Scientist: The target is a DUF1987 domain-containing protein from Crocinitomix: MQFEIKPTLKTPHVLLNNEDGLILIAGISIPEDPYTFYTPFNQELESYFNQSPTKTVFEFKLEYFNTSSTLVIRNILKFLAEKTNNSDILVKWYYEEYDEDMKVAGEEFDTLIKPLNISLIAVKEFK

The starting design is a minibinder of 63 residues: MMTEEEIIQNLAAKKRIALDYKEAGDKENYAEIMIEVMDLANEDFGEEKAYKFWEKIDSLARQ

The two are predicted to dock like this:
């Protein structure tokens, strides 16, 4: 089963594929109400991990995110870190090669969320 | 009991200290204090208000 929030100009594409253990947040995150936007995904994420998945790959492909999304992303990553004892979790943080701010953001999350395995991946262009 | 504004000012002051460590290249103290600030924001406000006020906390810390 797959959970999906379709992208808009201000909110990301969100996918959670239970069968493949694949989760994606992609695009632009500048929601006016980040709590309301992310709550359905956070509830689905909790339900997914309650099913005791063996392996999960969580991809962030963000072109931009605002300051309020920083705390949301941190809270998602902290939740994942709490699940690493019972599940193999790999977080992939993608950034476009020229986007030093997004690279630095990924490095800071890796520093802040230490038991979590975060891979920083440079690409030429998102698509 | 602290007001919402007093909590915001207190968290901004703590984040300012973390930013001072970051500017000095002290990644370990930066991370320790930032974890505390983010945890306190969630604890003192709950997630909904923490997300709402985080931009203001960040802006005040960077003055």
């Amino acid at each position: 089963m797959q959970f999906e929030i379709k992208p808009t100009l201000k909110t990301p594409h969100v996918l959670l594929n239970n069968e493949d253990g694949l989760i994606l947040i992609a695009g632009i995150s500048i929601p006016e109400d980040p709590y309301t936007f992310y709550t359905p995904f956070n509830q689905e994420l909790e339900s997914y991990f309650n099913q005791s998945p063996t392996k999960t790959v969580f991809e962030f492909k963000l072109e931009y995110f605002n300051t309020s999304s920083t705390l949301v992303i941190r809270n998602i990553l902290k939740f994942l870190a709490e699940k690493t004892n019972n599940s193999d979790i790999l977080v992939k943080w993608y950034y476009e090669e020229y986007d030093e701010d997004m690279k630095v953001a990924g490095e800071e999350f890796d520093t802040l969320i230490k038991p979590l395995n975060i891979s920083l991946i440079a690409v030429k262009e998102f698509k | 009991m602290m007001t919402e504004e007093e909590i915001i000012q207190n968290l901004a002051a703590k984040k300012r200290i973390a930013l001072d460590y970051k500017e000095a290249g002290d990644k370990e103290n930066y991370a320790e204090i930032m974890i505390e600030v983010m945890d306190l924001a969630n604890e003192d406000f709950g997630e909904e208000k923490a997300y709402k006020f985080w931009e203001k906390i960040d802006s005040l810390a960077r003055q």

Where do the two meet?

Colleague: On a mostly helical face of the target. Binder helix 3 lies against target P34, Y35, T67, L71 and V72. Binder helix 2 meets target L71, R74, N75 and K78, while binder K22 and Y30 reach target E108, near T111 and L112. All the structures and binding outcomes here are computed predictions, not measurements.

Scientist: The first round is W54F. What does the tryptophan touch, and what happens with a smaller ring?

Colleague: Binder W54, in helix 3, rests against target T67 and L71. The mutation is predicted to be tolerated, with no real gain, so the starting sequence remains the working design. The variant cannot be placed reliably on the target, which leaves open whether phenylalanine keeps those contacts.

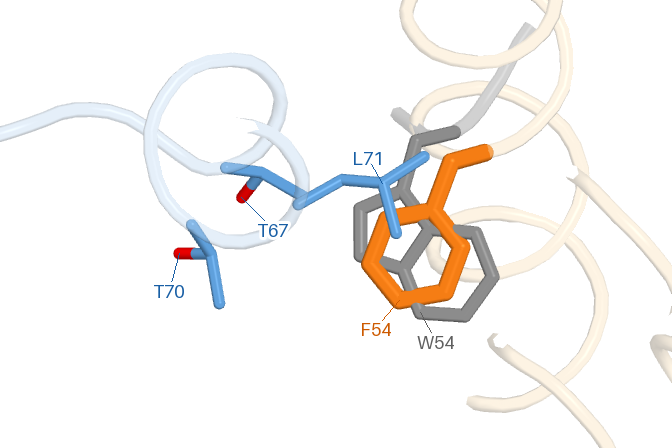
W54F is shown with the old side chain in gray, the new one in orange, and target T67, T70 and L71 in blue. Only one of the repeated predictions is pictured each time, with dashes for its possible hydrogen bonds; the discussion ignores those that don't recur across predictions.

Scientist: What about D58E, a turn further along that helix?

Colleague: Binder D58 lies against target T67. Glutamate is predicted to be tolerated, and the working design stays as it is. E58 only grazes T67. Elsewhere, binder Y30 and M38 gain packing against target E108 and L112, respectively, while binder Y51 trades target L71, V72 and N75 for a hydrogen bond to target D33. The gains and losses may cancel.

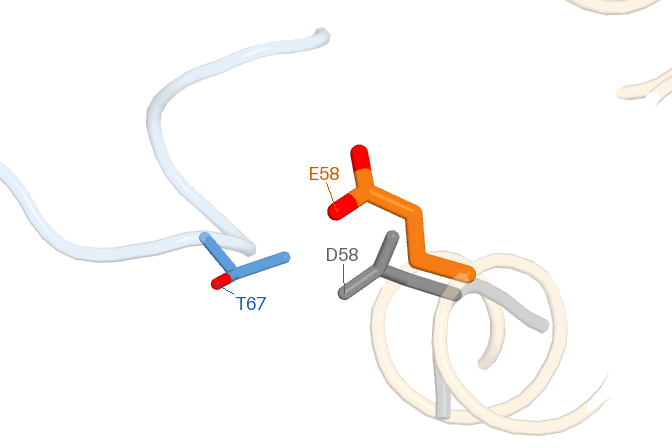
D58E is shown beside target T67.

Scientist: How does A12G fare?

Colleague: Binder A12 sits in helix 1 and has no lasting contact with the target. The mutation is predicted to be advantageous and enters the working design. Glycine makes no lasting contact either, but binder Y30 now packs against target E108, and binder M34 against target L112. Binder Y51 exchanges target L71, V72 and N75 for a hydrogen bond to target D33. Removing the methyl group may let the helices settle differently, though the contacts offer no direct explanation.

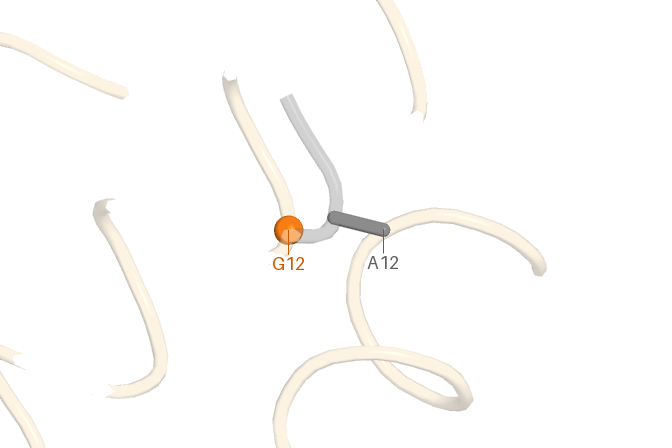
A12G is shown with no target residue near enough to draw.

Scientist: What does A50L do?

Colleague: Binder A50, in helix 3, just brushes target L71. Leucine is predicted to be severely damaging and is dropped. No dependable bound arrangement emerges, so it is only an inference that the larger side chain lacks room.

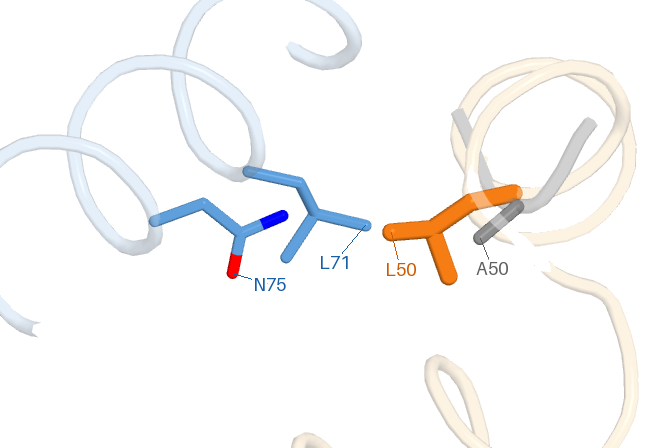
A50L is shown with target L71 and N75.

Scientist: And D39A, in helix 2?

Colleague: Binder D39 forms salt bridges with target R74 and K78. This change is predicted to be highly damaging, so aspartate stays. The variant has no clear placement on the target. Alanine cannot pair with those positive charges, and losing that attraction is the likely cost.

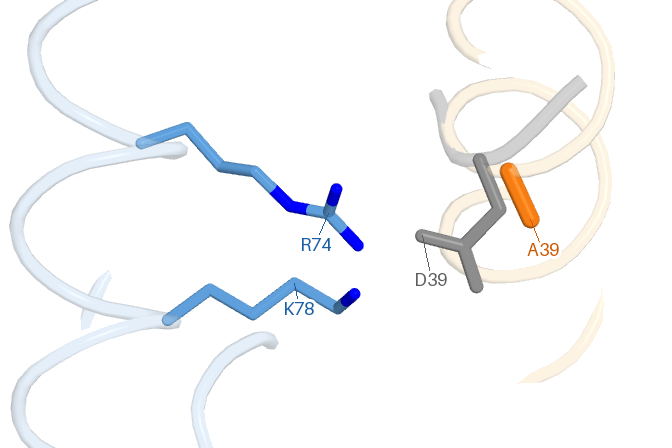
D39A is laid onto the earlier design's pose, beside target R74 and K78.

Scientist: What happens with E47Q?

Colleague: Binder E47, in helix 3, leans on target Y35. The neutral amide is predicted to be tolerated, but it is not carried forward. Q47 lightly touches target Y35 and N75, and binder E55 picks up target S68. The charge at position 47 appears to matter little.

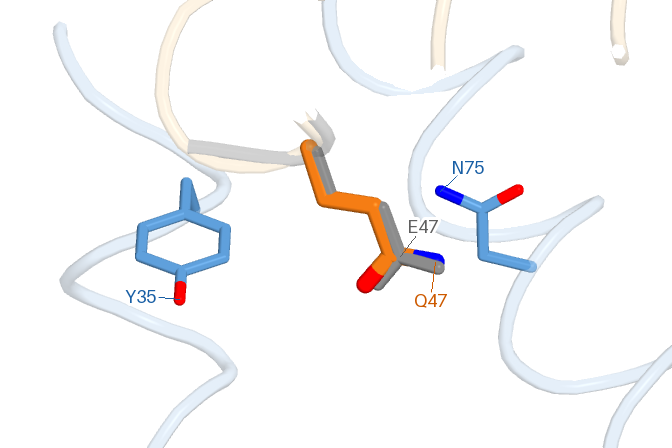
E47Q is shown with target Y35 and N75.

Scientist: What comes of I35T?

Colleague: Binder I35, in helix 2, makes only glancing contact with target R74 and L112. Threonine is predicted to be strongly advantageous, and it joins A12G in the working design. Its own contacts are just as faint, but binder Y51 leaves target D33 and returns to target L71 and V72. Binder E48 also comes close to the like-charged target D33. A smaller, more polar side chain may suit the neighborhood of the arginine and let helix 3 seat better on the hydrophobic patch, despite that possible repulsion.

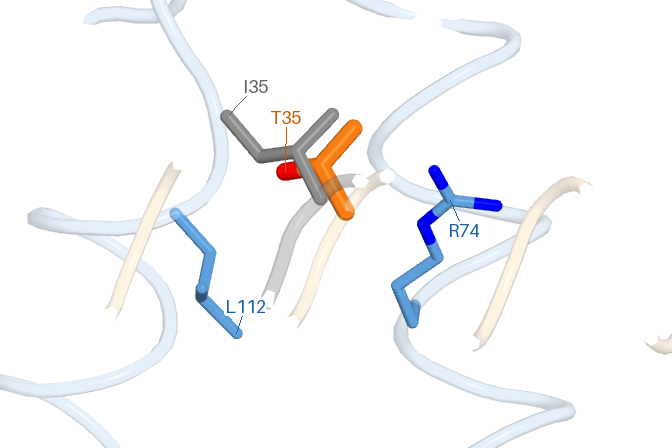
I35T is shown with target R74 and L112.

Scientist: How about Y30D?

Colleague: In the current working design, binder Y30 in helix 2 rests on target L112. Aspartate there is predicted to be very damaging and is discarded. Where this variant would sit is uncertain. It probably suffers from losing a ring that covers the leucine, and perhaps from bringing a negative charge near target E108.

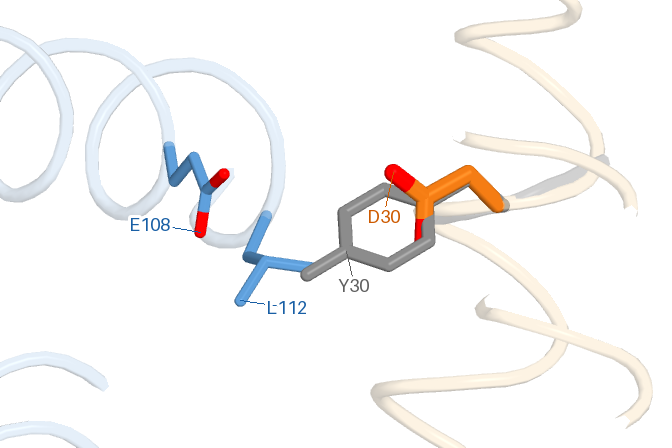
Y30D is laid onto the earlier design's pose, with target E108 and L112.

Scientist: This round repeats D58E, now alongside A12G and I35T. How does it go?

Colleague: Binder D58 still lies against target T67. Here the mutation is predicted to be severely damaging, and aspartate is retained. As before, E58 only skims T67, so that contact does not explain the difference. A substitution tolerated in one sequence need not be tolerated in a close relative.

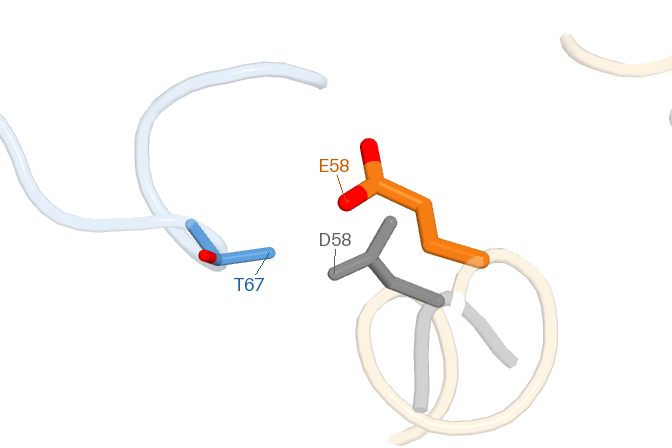
D58E is shown next to target T67.

Scientist: What does A50E bring?

Colleague: The alanine at binder position 50 has only its light touch on target L71. Glutamate is predicted to be highly damaging and is not kept. It packs against L71 and hydrogen bonds to target N75, but binder N42 loses its own bond to N75. A long, charged side chain may crowd this spot and displace an existing partner.

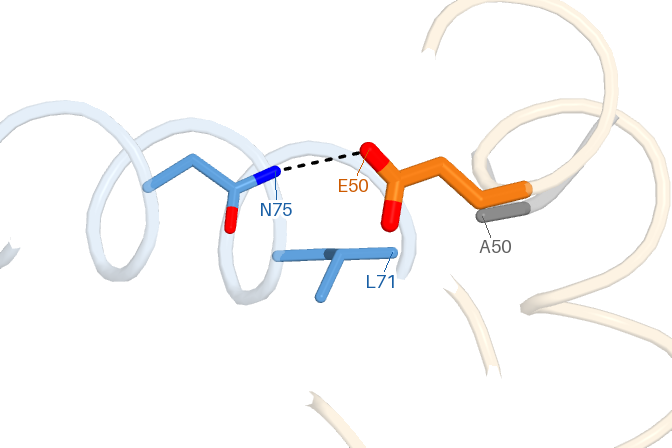
A50E is shown with target L71 and N75.

Scientist: And A31W?

Colleague: Binder A31, in helix 2, is just within reach of target T111 and L112. The prediction is that tryptophan is very damaging, so alanine remains. W31 does lie against target E108 and T111, and those contacts alone don't account for the result. Its bulk may hinder close seating of the helix.

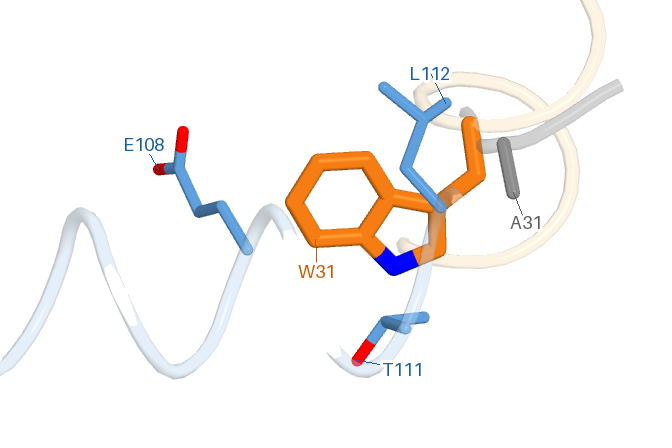
A31W is shown with target E108, T111 and L112.

Scientist: What about A50M?

Colleague: Again the starting point is binder A50 grazing target L71. Methionine is predicted to be strongly damaging, leaving the working design unchanged. It packs against L71, but binder Y51 loses its hydrogen bond to target N75. Binder E48 moves away from target D33, evidently without making up the cost. Since methionine is uncharged, size looks like the problem it shares with leucine and glutamate.

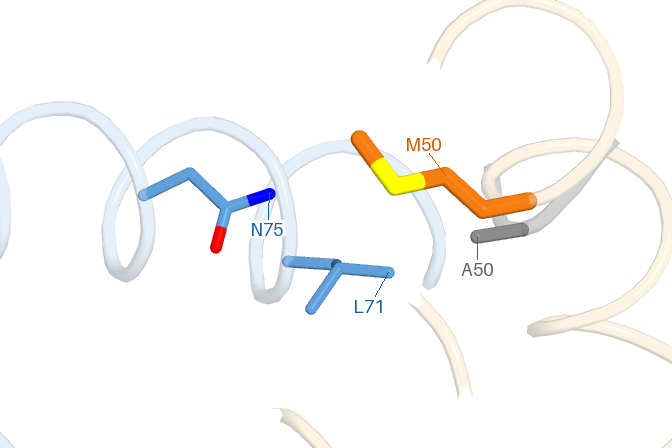
A50M is shown with target L71 and N75.

Scientist: How does A50V compare with the working design?

Colleague: It replaces the same alanine at the edge of target L71, and it is predicted to be tolerated, though it is not adopted. V50 makes fuller contact with L71, and the hydrogen bonds to target N75 survive. Binder E55 gains target S68, and binder E48 leaves target D33. There seems to be room for a short branched side chain, but no reward for filling it.

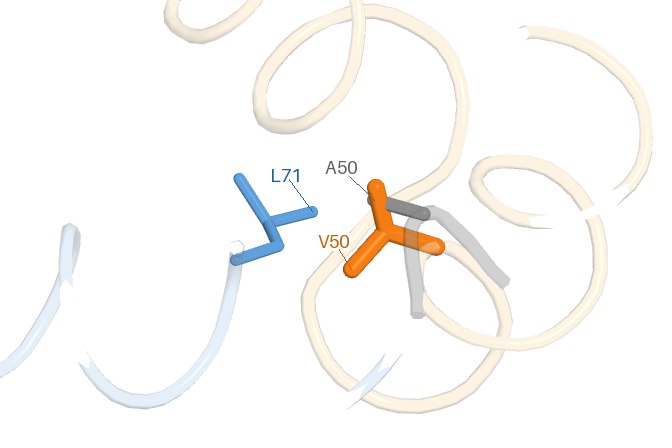
A50V is shown beside target L71.

Scientist: What happens with Y30W?

Colleague: Binder Y30 sits against target L112. Tryptophan is predicted to be advantageous, so the working design now carries A12G+I35T+Y30W. W30 spreads across target E108, T111 and L112, although binder M34 loses its contact with L112. A broader ring probably covers this patch better, which also fits the poor showing of the small, charged aspartate.

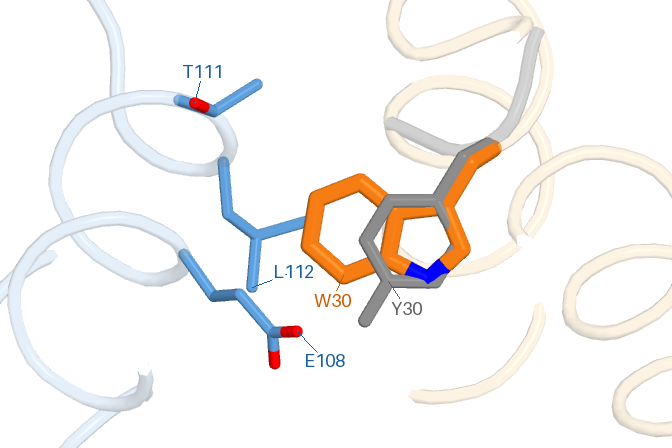
Y30W is shown with target E108, T111 and L112.

Scientist: What does E55A do?

Colleague: Binder E55, in helix 3, presses against target T67. Shortening it is predicted to be severely damaging, and glutamate stays. Alanine has no persistent target contact, and the binder takes up a different position. The longer side chain may help hold this part of the helix in register.

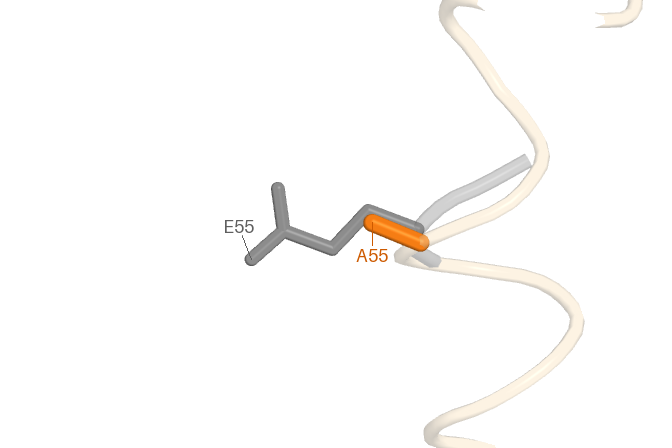
E55A is shown with the old binder laid onto the new pose and no target residue near enough to draw.

Scientist: And Y51V?

Colleague: Binder Y51, in helix 3, nestles among target P34, Y35, L71 and V72 and hydrogen bonds to target N75. Valine is predicted to be damaging and is set aside. It touches the same hydrophobic residues but loses the hydrogen bond, while binder E47 forms one to N75 instead. That may partly offset the missing ring and hydroxyl.

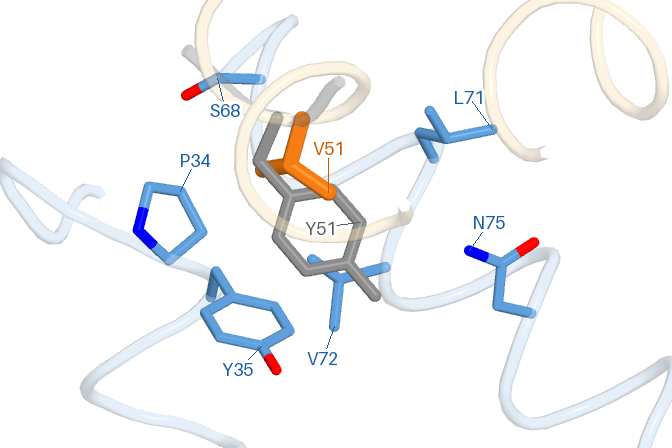
Y51V is shown with target P34, Y35, S68, L71, V72 and N75.

Scientist: How does R16K fare?

Colleague: Binder R16, in helix 1, has no consistent partner on the target. Lysine is predicted to be tolerated, and the working design keeps arginine. K16 finds no partner either, and preserving the charge away from the interface presumably changes little.

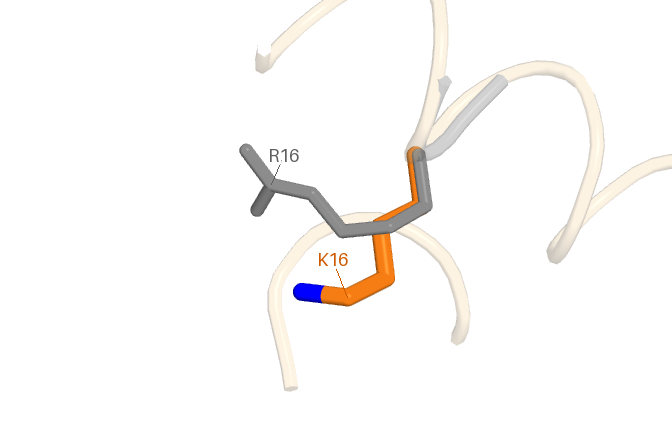
R16K is shown with no target residue close enough to appear.

Scientist: What about Y51L?

Colleague: This replaces the binder tyrosine that contacts target P34, Y35, L71 and V72 and bonds to target N75. Leucine is predicted to be highly damaging and is rejected. It keeps the packing partners but not the hydrogen bond, and binder E48 moves away from target D33. Unlike with valine, no replacement bond to N75 appears, which may explain the greater cost. Hydrophobic contact alone seems insufficient here.

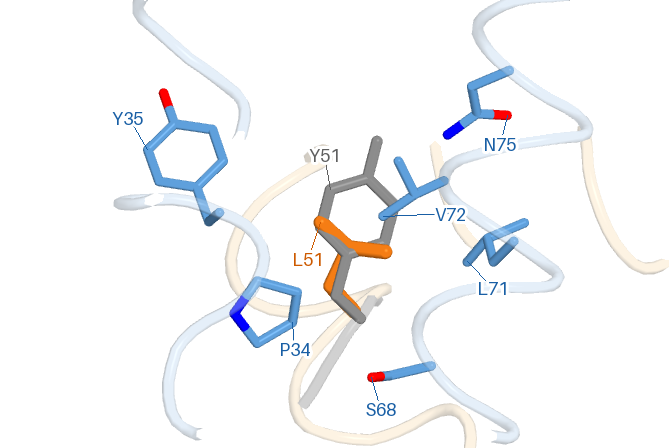
Y51L is shown with target P34, Y35, S68, L71, V72 and N75.

Scientist: What comes of M38R?

Colleague: Binder M38, in helix 2, lies against target L71 and R74. Arginine is predicted to be very damaging, so methionine is retained. No trustworthy arrangement of the complex results. A plausible reason is that a positive charge now faces target R74, near K78, where a nonpolar side chain used to fit.

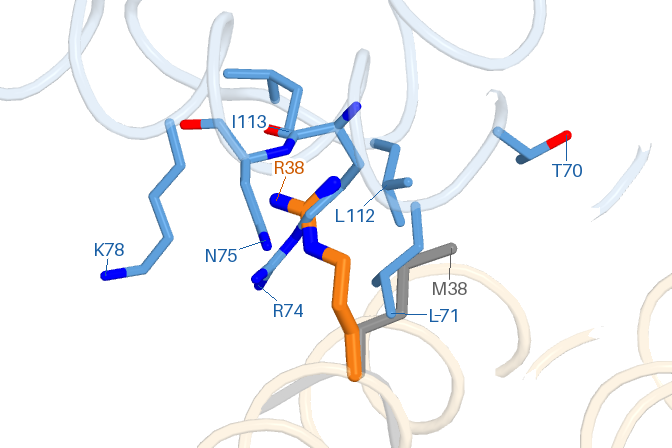
M38R is laid onto the earlier design's pose, among target residues including L71, R74, N75 and K78.

Scientist: Which design is best overall?

Colleague: The one carrying A12G+Y30W+I35T: MMTEEEIIQNLGAKKRIALDYKEAGDKENWAEIMTEVMDLANEDFGEEKAYKFWEKIDSLARQ

Together, these mutations are predicted to be strongly advantageous over the start, and the interface is modelled with confidence.

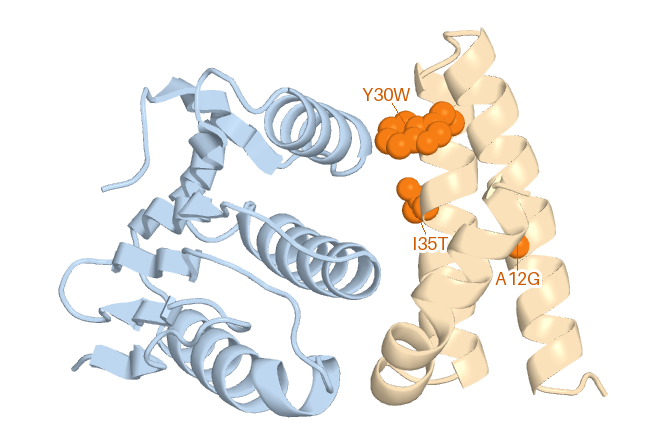
The whole final complex is shown with the target in pale blue, the binder in pale orange, and the side chains that differ from the start as orange spheres.

Scientist: So what does this target want from a binder?

Colleague: The predictions favor aromatic cover of its hydrophobic patches. At binder position 51, that means tyrosine, which packs against target P34, Y35, L71 and V72 while bonding to N75. At binder position 30, it means tryptophan across target E108, T111 and L112. Between them, the favored design has nonpolar M38 against target L71 and R74, acidic D39 paired with target R74, and N42 bonded to target N75. Binder W54, E55 and D58 gather around target T67, and binder K22 pairs with target E108, though no round tests K22 or N42.

The predictions also favor small side chains at several binder positions: threonine at 35, alanine at 31, alanine or valine at 50 and, away from the interface, glycine at 12. They argue against longer side chains at 50, tryptophan at 31, aspartate at 30, arginine at 38, and valine or leucine at 51. They also disfavor trimming binder D39 or E55 to alanine and, once G12 and T35 are present, lengthening D58 to glutamate.